Engineer: The target is a DUF995 domain-containing protein from Pandoraea: MVYRFAPSLAHPRPHPAMASRRRPGSHAAAAKPLAARKSPKLPKALGALRSLIGLTLLVGPALAYADPMHLSDIKDANGQQLSVDDLRSLMPGAHITNTVPNGSTRKWVNDTNGSLNATSDNKGNIGSGGRSVQVAHATGTWSVNDNGSYCVNLEWRALTENWCRFMFKVGDKYYGVTSLANGAAIATEFSIEK

The starting minibinder is: DEKDIYETTIPIYLLDGEVPTLKLKLEITEKEVLEVQRNIQALAQGQKVHIDLHSEDLFLIGDFFQQNGVKRIHLKTKKRKPKQ

Computed backbone of the complex, before any changes:
Amino acid sequence: MVYRFAPSLAHPRPHPAMASRRRPGSHAAAAKPLAARKSPKLPKALGALRSLIGLTLLVGPALAYADPMHLSDIKDANGQQLSVDDLRSLMPGAHITNTVPNGSTRKWVNDTNGSLNATSDNKGNIGSGGRSVQVAHATGTWSVNDNGSYCVNLEWRALTENWCRFMFKVGDKYYGVTSLANGAAIATEFSIEK
Amino acid sequence: DEKDIYETTIPIYLLDGEVPTLKLKLEITEKEVLEVQRNIQALAQGQKVHIDLHSEDLFLIGDFFQQNGVKRIHLKTKKRKPKQ
Repeated sequence: MVYRFAPSLAHPRPHPAMASRRRPGSHAAAAKPLAARKSPKLPKALGALRSLIGLTLLVGPALAYADPMHLSDIKDANGQQLSVDDLRSLMPGAHITNTVPNGSTRKWVNDTNGSLNATSDNKGNIGSGGRSVQVAHATGTWSVNDNGSYCVNLEWRALTENWCRFMFKVGDKYYGVTSLANGAAIATEFSIEK
Repeated sequence: DEKDIYETTIPIYLLDGEVPTLKLKLEITEKEVLEVQRNIQALAQGQKVHIDLHSEDLFLIGDFFQQNGVKRIHLKTKKRKPKQ
């Protein structure tokens, strides 16, 4: 049974041996292409394309909404950072779904008193040989920091984690990063619904 | 066999912003300690691991490593034992 991770996601493997394997999320196809690879944006020069002028338009939107993996991808997609005032308006009472890059999904509600109860579907262990996937439960707290970050403490059965994220909106999706200065900071996807 | 408490704090070093933290407390036997430590180190290094023991808790650790871009860990085992 194997737990797979994608540390190499953030990984700079020494000699990427051709890393191509970008990894990151392994979406190989996506990450580098990252947006960008082959000249997506200039979609193609498709020589046949006056009619494809319309197609060119179709391609553009899809690229603009690519799912970014890192802060640099959010910036390339013109993501808009949520201000402290935005967060203080949005986060109380919000239903949060947080998707971890390796496939686990966590959910909670930011109770207005600053508390929360979370679950994780723990799908990151699929394929590990464990017989069943067990939903994990945590209690915790949330807050909005004056520096413009959304902060969470989660107390799982054997594990307590604590983090803050600066939040960005890209199209209809939200992303959180731990750093505003490091373009390689991991961008974690959030669904935020009131 | 007698169970010990394995406790650790995993510091994560970031260039800016608040540092994510993780505190782990598992009740494991002395025989299990090395396997658990090896699995946690493998998770931190991005390796595929075969985890049977405490997989539910260790996969939560893997999730934390992934979403926070863990770069280094330092493990300490603390034995806490009640007598019989």

Analyst: All structures and binding effects here are computed rather than measured, and may be mistaken.

Engineer: Would F59T with Q67E in the binder disrupt binding?

Analyst: Yes, predicted binding is severely disrupted. In helix 2, binder F59 grazes target N122 and N125, while Q67 rests against target V100. The mutant loses an aromatic ring and adds a charge, but has no reliable pose to show which matters. The starting design remains our reference, the best so far.

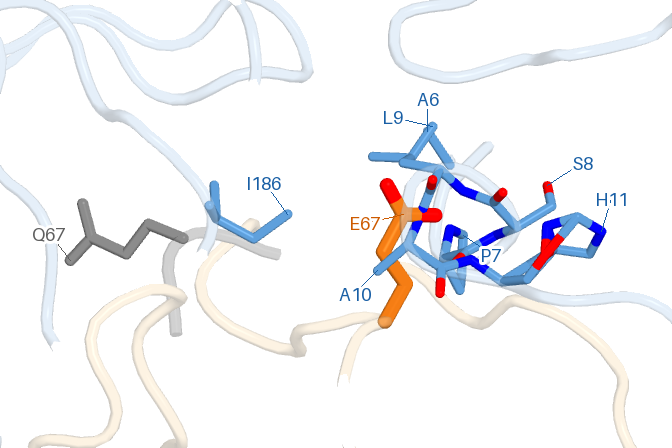
Q67E overlaid on the earlier pose near target P7, L9 and I186, with the old side chain gray, the new orange and target residues blue. The close-ups each come from a single predicted structure, whose polar contacts are dashed; only those that persist from model to model count as bonds in the text.

Engineer: Is binding gained or reduced with E27I and Q67S?

Analyst: Gained, in the prediction, so this becomes the reference. The smaller S67 leaves target V100 and hydrogen-bonds through its backbone to target R165, while binder I51 gains a backbone bond with target S128. Position 27, in strand 2, makes no lasting contact either way, though its contribution cannot be excluded.

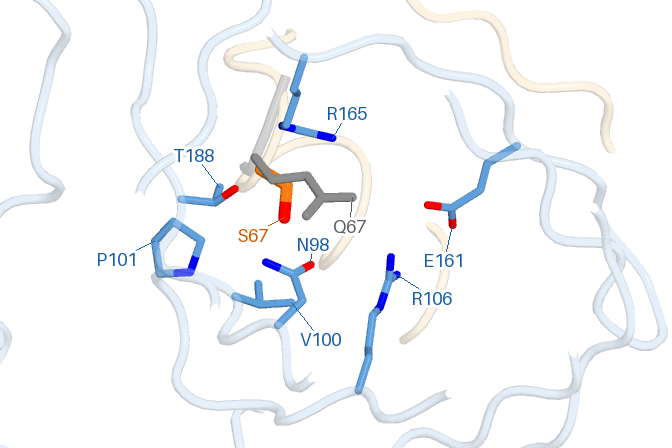
Q67S among target V100, P101 and R165.

Engineer: Do L24Y, E56R, L60I and F64V reduce affinity?

Analyst: Yes, computed affinity falls sharply, leaving no dependable pose. Binder E56 pairs with target R157, so an arginine there may be repelled. The other substitutions reshape binder L60 against target A136, W156 and L159, F64 against target E161, and L24 near target A158. Any could contribute, and none is kept.

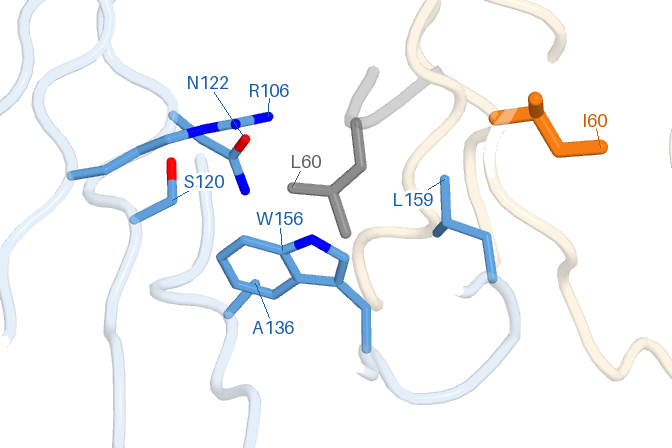
L60I overlaid on the earlier pose near target A136, W156 and L159.

Engineer: Is the I51K, D57S, F64K, N68A mutant stronger or weaker than the reference?

Analyst: Much weaker, as modelled. It removes the side chains that form a salt bridge with target R157, lie against target E161 and hydrogen-bond to target R165. Binder loop residue 51 changes too, and without a credible pose these effects cannot be separated.

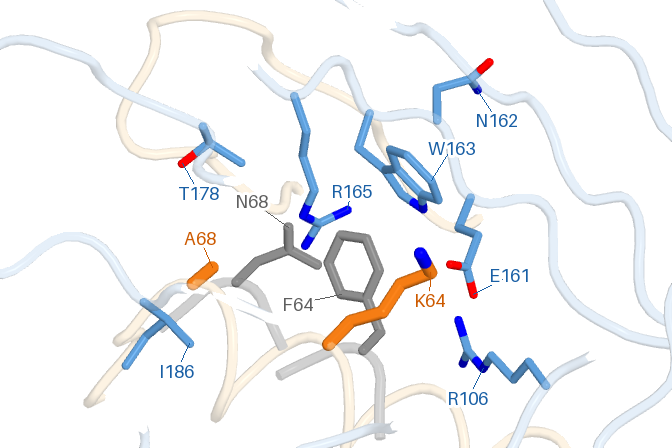
F64K and N68A overlaid on the earlier pose near target E161 and R165.

Engineer: Would L26Q and D57N disrupt binding?

Analyst: Yes, a large loss is predicted. The neutral N57 still touches target A158 but loses the salt bridge to target R157. In strand 2, the polar Q26 gives up leucine's faint contact with that same alanine. The pose shifts, and either substitution could be responsible.

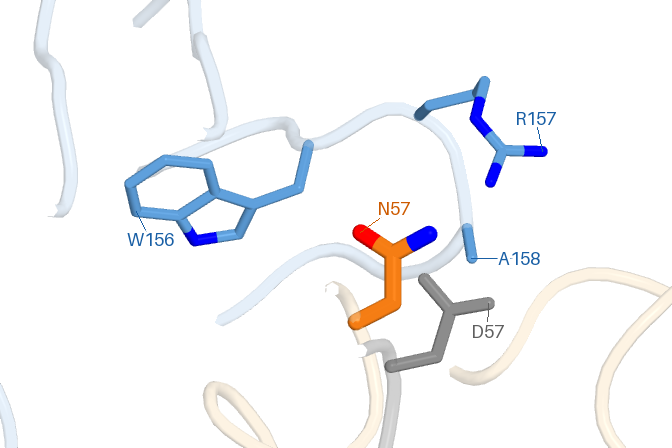
D57N beside target W156, R157 and A158.

Engineer: Is binding gained or reduced with I27E, F59T, D63N and S67Q?

Analyst: Reduced, by prediction, so the reference stands. Binder N63 adds a hydrogen bond to the backbone of target S104, and Q67 adds one to target E161. However, T59 trades target N125 and S128 for N122, and the shifted binder loses its backbone bond to target S128. Extra local bonds apparently need not improve the whole interface.

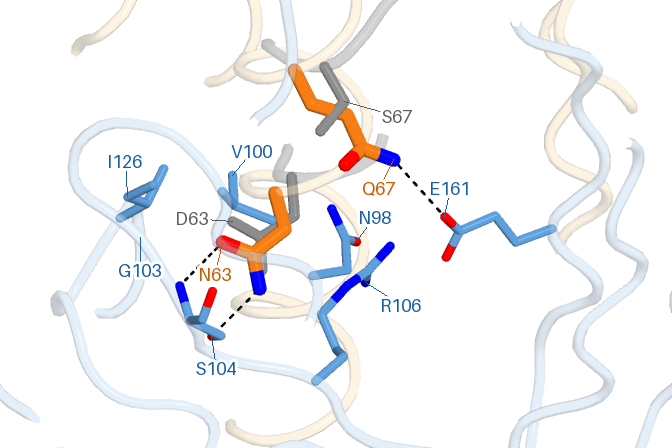
D63N and S67Q near target V100, S104 and E161.

Engineer: Do K23T and V33M reduce affinity?

Analyst: No, predicted affinity increases, and both carry forward. Binder position 23 keeps its backbone bond with target T160, and threonine's preference for strands may steady that pairing. Position 33, in helix 1, has no persistent contact before or after. The new contacts arise elsewhere, between binder L14 and D16 and target residues 178 to 180.

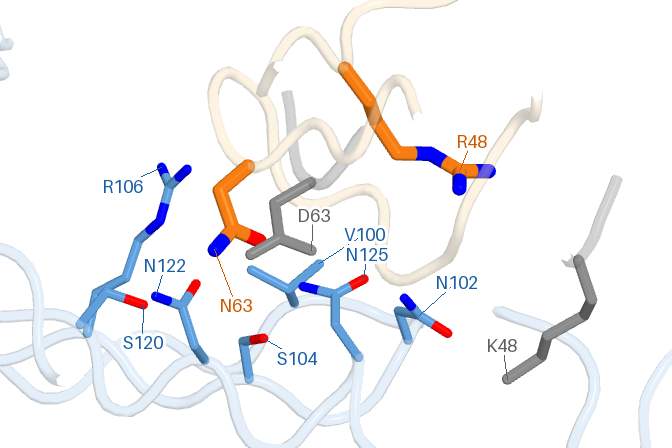
D63N and K48R overlaid on the earlier pose near target V100, S104 and N125.

Engineer: Stepping back to the reference just before K23T and V33M, is the K48R, D57E, D63N, Q66G mutant stronger or weaker?

Analyst: Far weaker in the prediction, with no trustworthy pose, so it contributes nothing to the K23T, V33M design that follows it. D57E lengthens the acid facing target R157, D63N neutralizes the one at target S104, and K48R alters a marginal contact with target S128. Q66G removes a side chain touching target N102 and may loosen helix 2.

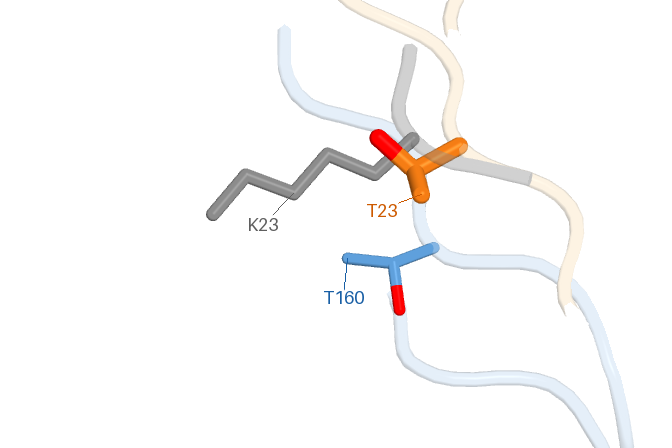
K23T beside target T160.

Engineer: Would adding Q41L, I51T, F59T and H74G to the K23T, V33M reference disrupt binding?

Analyst: No, modelled binding improves, and all four join the reference. Binder T59 touches target N122 and N125 and hydrogen-bonds to the backbone of G127. Position 51 loses its backbone bond to target S128, but binder V49 gains one with target G129. Positions 41 and 74 make no steady contact. A small hydroxyl side chain may suit this glycine-rich target loop, yet F59T also appears in two poorer mutants, so context seems to matter.

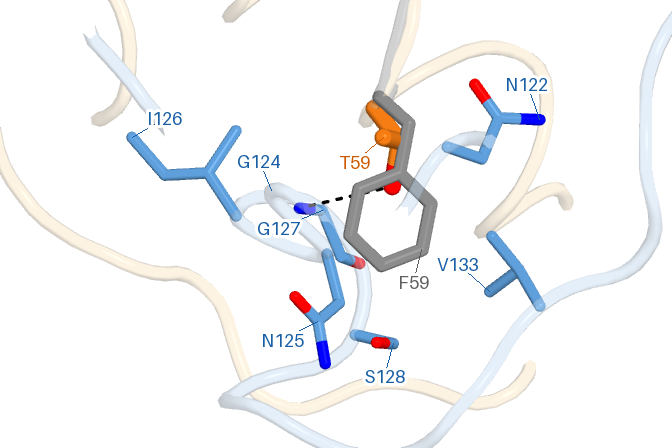
F59T beside target N122, N125 and G127.

Engineer: Is binding gained or reduced with Y13L, L14I, S55Y and S67D?

Analyst: Neither; predicted binding is about unchanged, and the reference stays. Binder Y55 spreads across target residues 126 to 129, and D67 hydrogen-bonds to target N98. The pose shifts, and binder V49 loses its bond with target G129, perhaps cancelling those gains. Positions 13 and 14 stay out of steady contact.

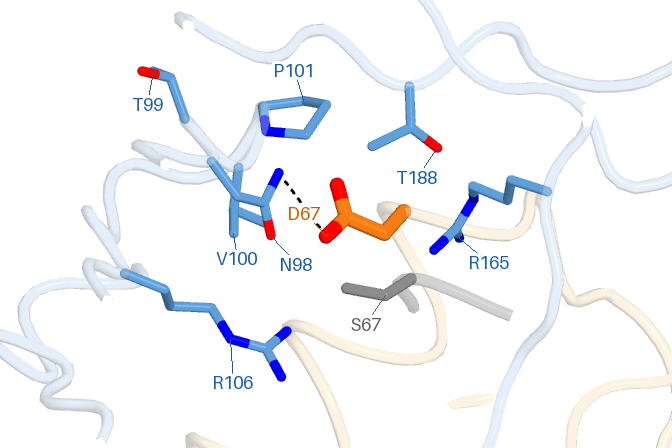
S67D near target N98, V100 and T188.

Engineer: Do I12V and S67E reduce affinity?

Analyst: No, computed affinity seems steady, and neither is adopted. Where serine only brushes the surface, E67 bonds to target N98 and leans on V100 and T188. Binder T59 and Q66 lose contacts with target N125 and P101, respectively, while position 12 remains uninvolved.

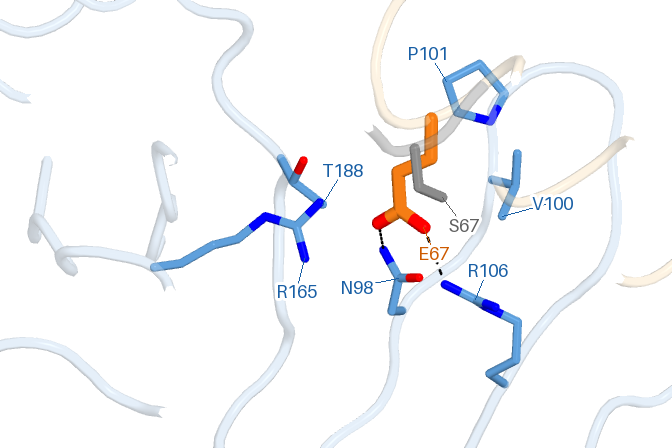
S67E near target N98, V100 and T188.

Engineer: Is the P20R, K79R mutant stronger or weaker than the reference?

Analyst: Stronger, as predicted, making it the new reference. In strand 2, R20 retains proline's contact with target W163, reaches T178 and hydrogen-bonds to the backbone of C164. As the pose shifts, binder L14 and D16 engage target T178, while T21 loses its backbone bond with target N162. Arginine's reach and hydrogen-bond donors plausibly help, although the noncontacting K79R is not tested separately.

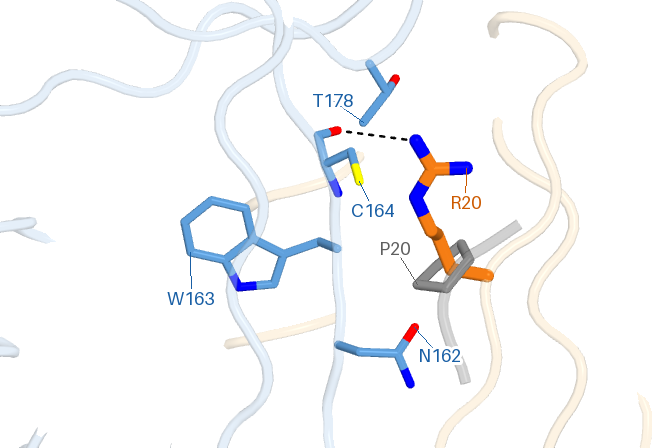
P20R beside target W163, C164 and T178.

Engineer: Would G17F and E18K disrupt binding?

Analyst: Yes, heavily, with a different predicted pose. Binder G17 sits near target N182 and E18 lies against target T178, but neither replacement holds a contact. Losing glycine's flexibility or reversing the neighboring charge may unsettle the start of strand 2.

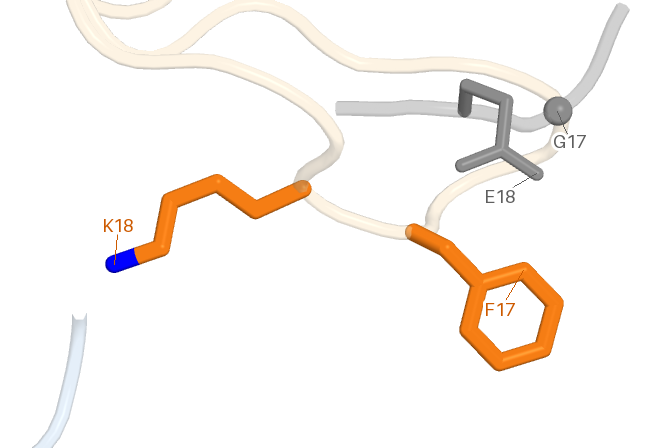
G17F and E18K, with the old binder overlaid on the new pose and no target residue near enough to draw.

Engineer: Is binding gained or reduced with L41Q and D57P?

Analyst: Neither; it is expected to be similar, so the reference holds. Q41 loses leucine's contact with target Y3, and P57 exchanges the salt bridge to target R157 for contact with A158. That bridge therefore looks dispensable here, which cautions against blaming the earlier losses on charge at 57 alone.

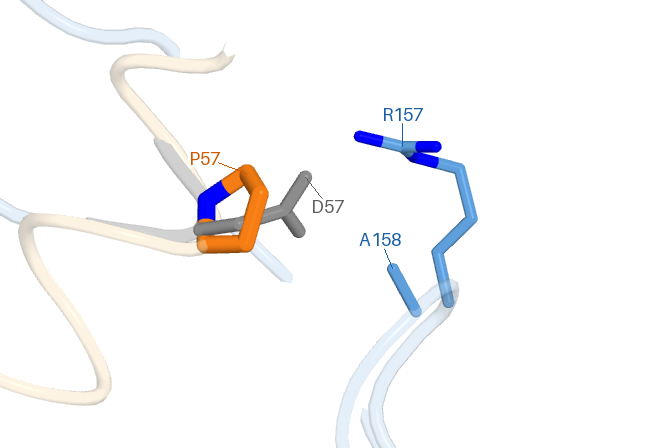
D57P beside target R157 and A158.

Engineer: Do N68Y and K71W reduce affinity?

Analyst: Yes, modelled affinity decreases. Y68 preserves the hydrogen bond to target R165 and adds packing against it and T178. W71 loses lysine's glancing contact with target R4 and F5, and binder Q45 leaves target F5 as the pose shifts. The larger rings may be hard to accommodate.

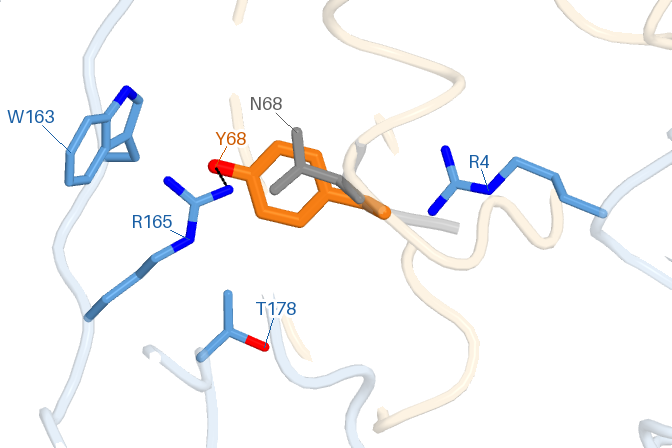
N68Y near target R165 and T178, with the old binder overlaid on the new pose.

Engineer: Is the L41F, L60I mutant stronger or weaker than the reference?

Analyst: Much weaker, according to the prediction. F41 no longer touches target Y3, while I60 keeps target W156 but swaps A136 for L159. The binder shifts, and its L14 and R20 leave target T178. Both substitutions remain hydrophobic, suggesting that shape matters at one or both sites.

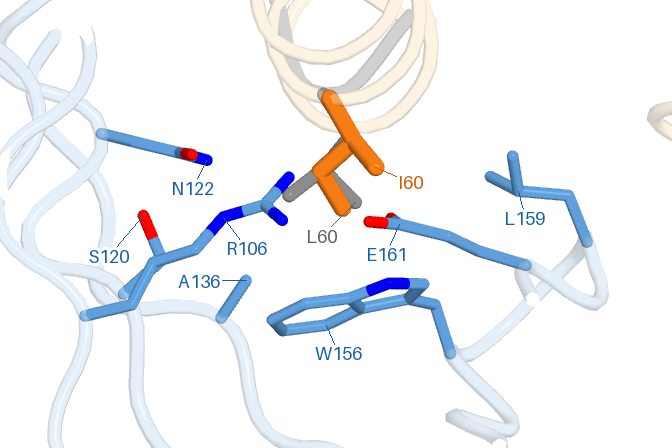
L60I among target A136, W156 and L159.

Engineer: Which design is best overall?

Analyst: The one carrying P20R, K23T, E27I, V33M, Q41L, I51T, F59T, Q67S, H74G and K79R, predicted to bind far better than the start: DEKDIYETTIPIYLLDGEVRTLTLKLIITEKEMLEVQRNILALAQGQKVHTDLHSEDLTLIGDFFQSNGVKRIGLKTKRRKPKQ

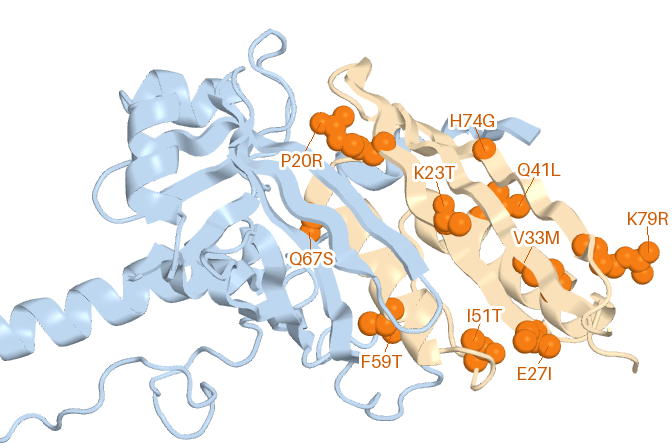
The final complex, with the target pale blue, the binder pale orange and the changed side chains as orange spheres.

Engineer: What does this target want from a binder?

Analyst: The predictions favor backbone pairing: binder T23 and K25 with target T160 and A158, binder V49 and T51 with target I126 and G129, and binder I73 and L75 with target Y3 and M1. Around target T178, they favor binder L14, D16, E18 and a long hydrogen-bond donor at 20.

In helix 2, they favor hydrophobic L60, I61 and F64 against target A136, W156, L159 and E161. Polar binder residues surround these: acids at 56 and 57 facing target R157, T59 at target G127, D63 at target S104 and N68 at target R165. Position 57 can also accept proline, and 67 serine or an acid, depending on context.

They disfavor mutants with isoleucine at 60, reversed charges at 18 or 56, no ring at 64, or added bulk at 17, 68 and 71, though each of those warnings comes from substitutions made in combination.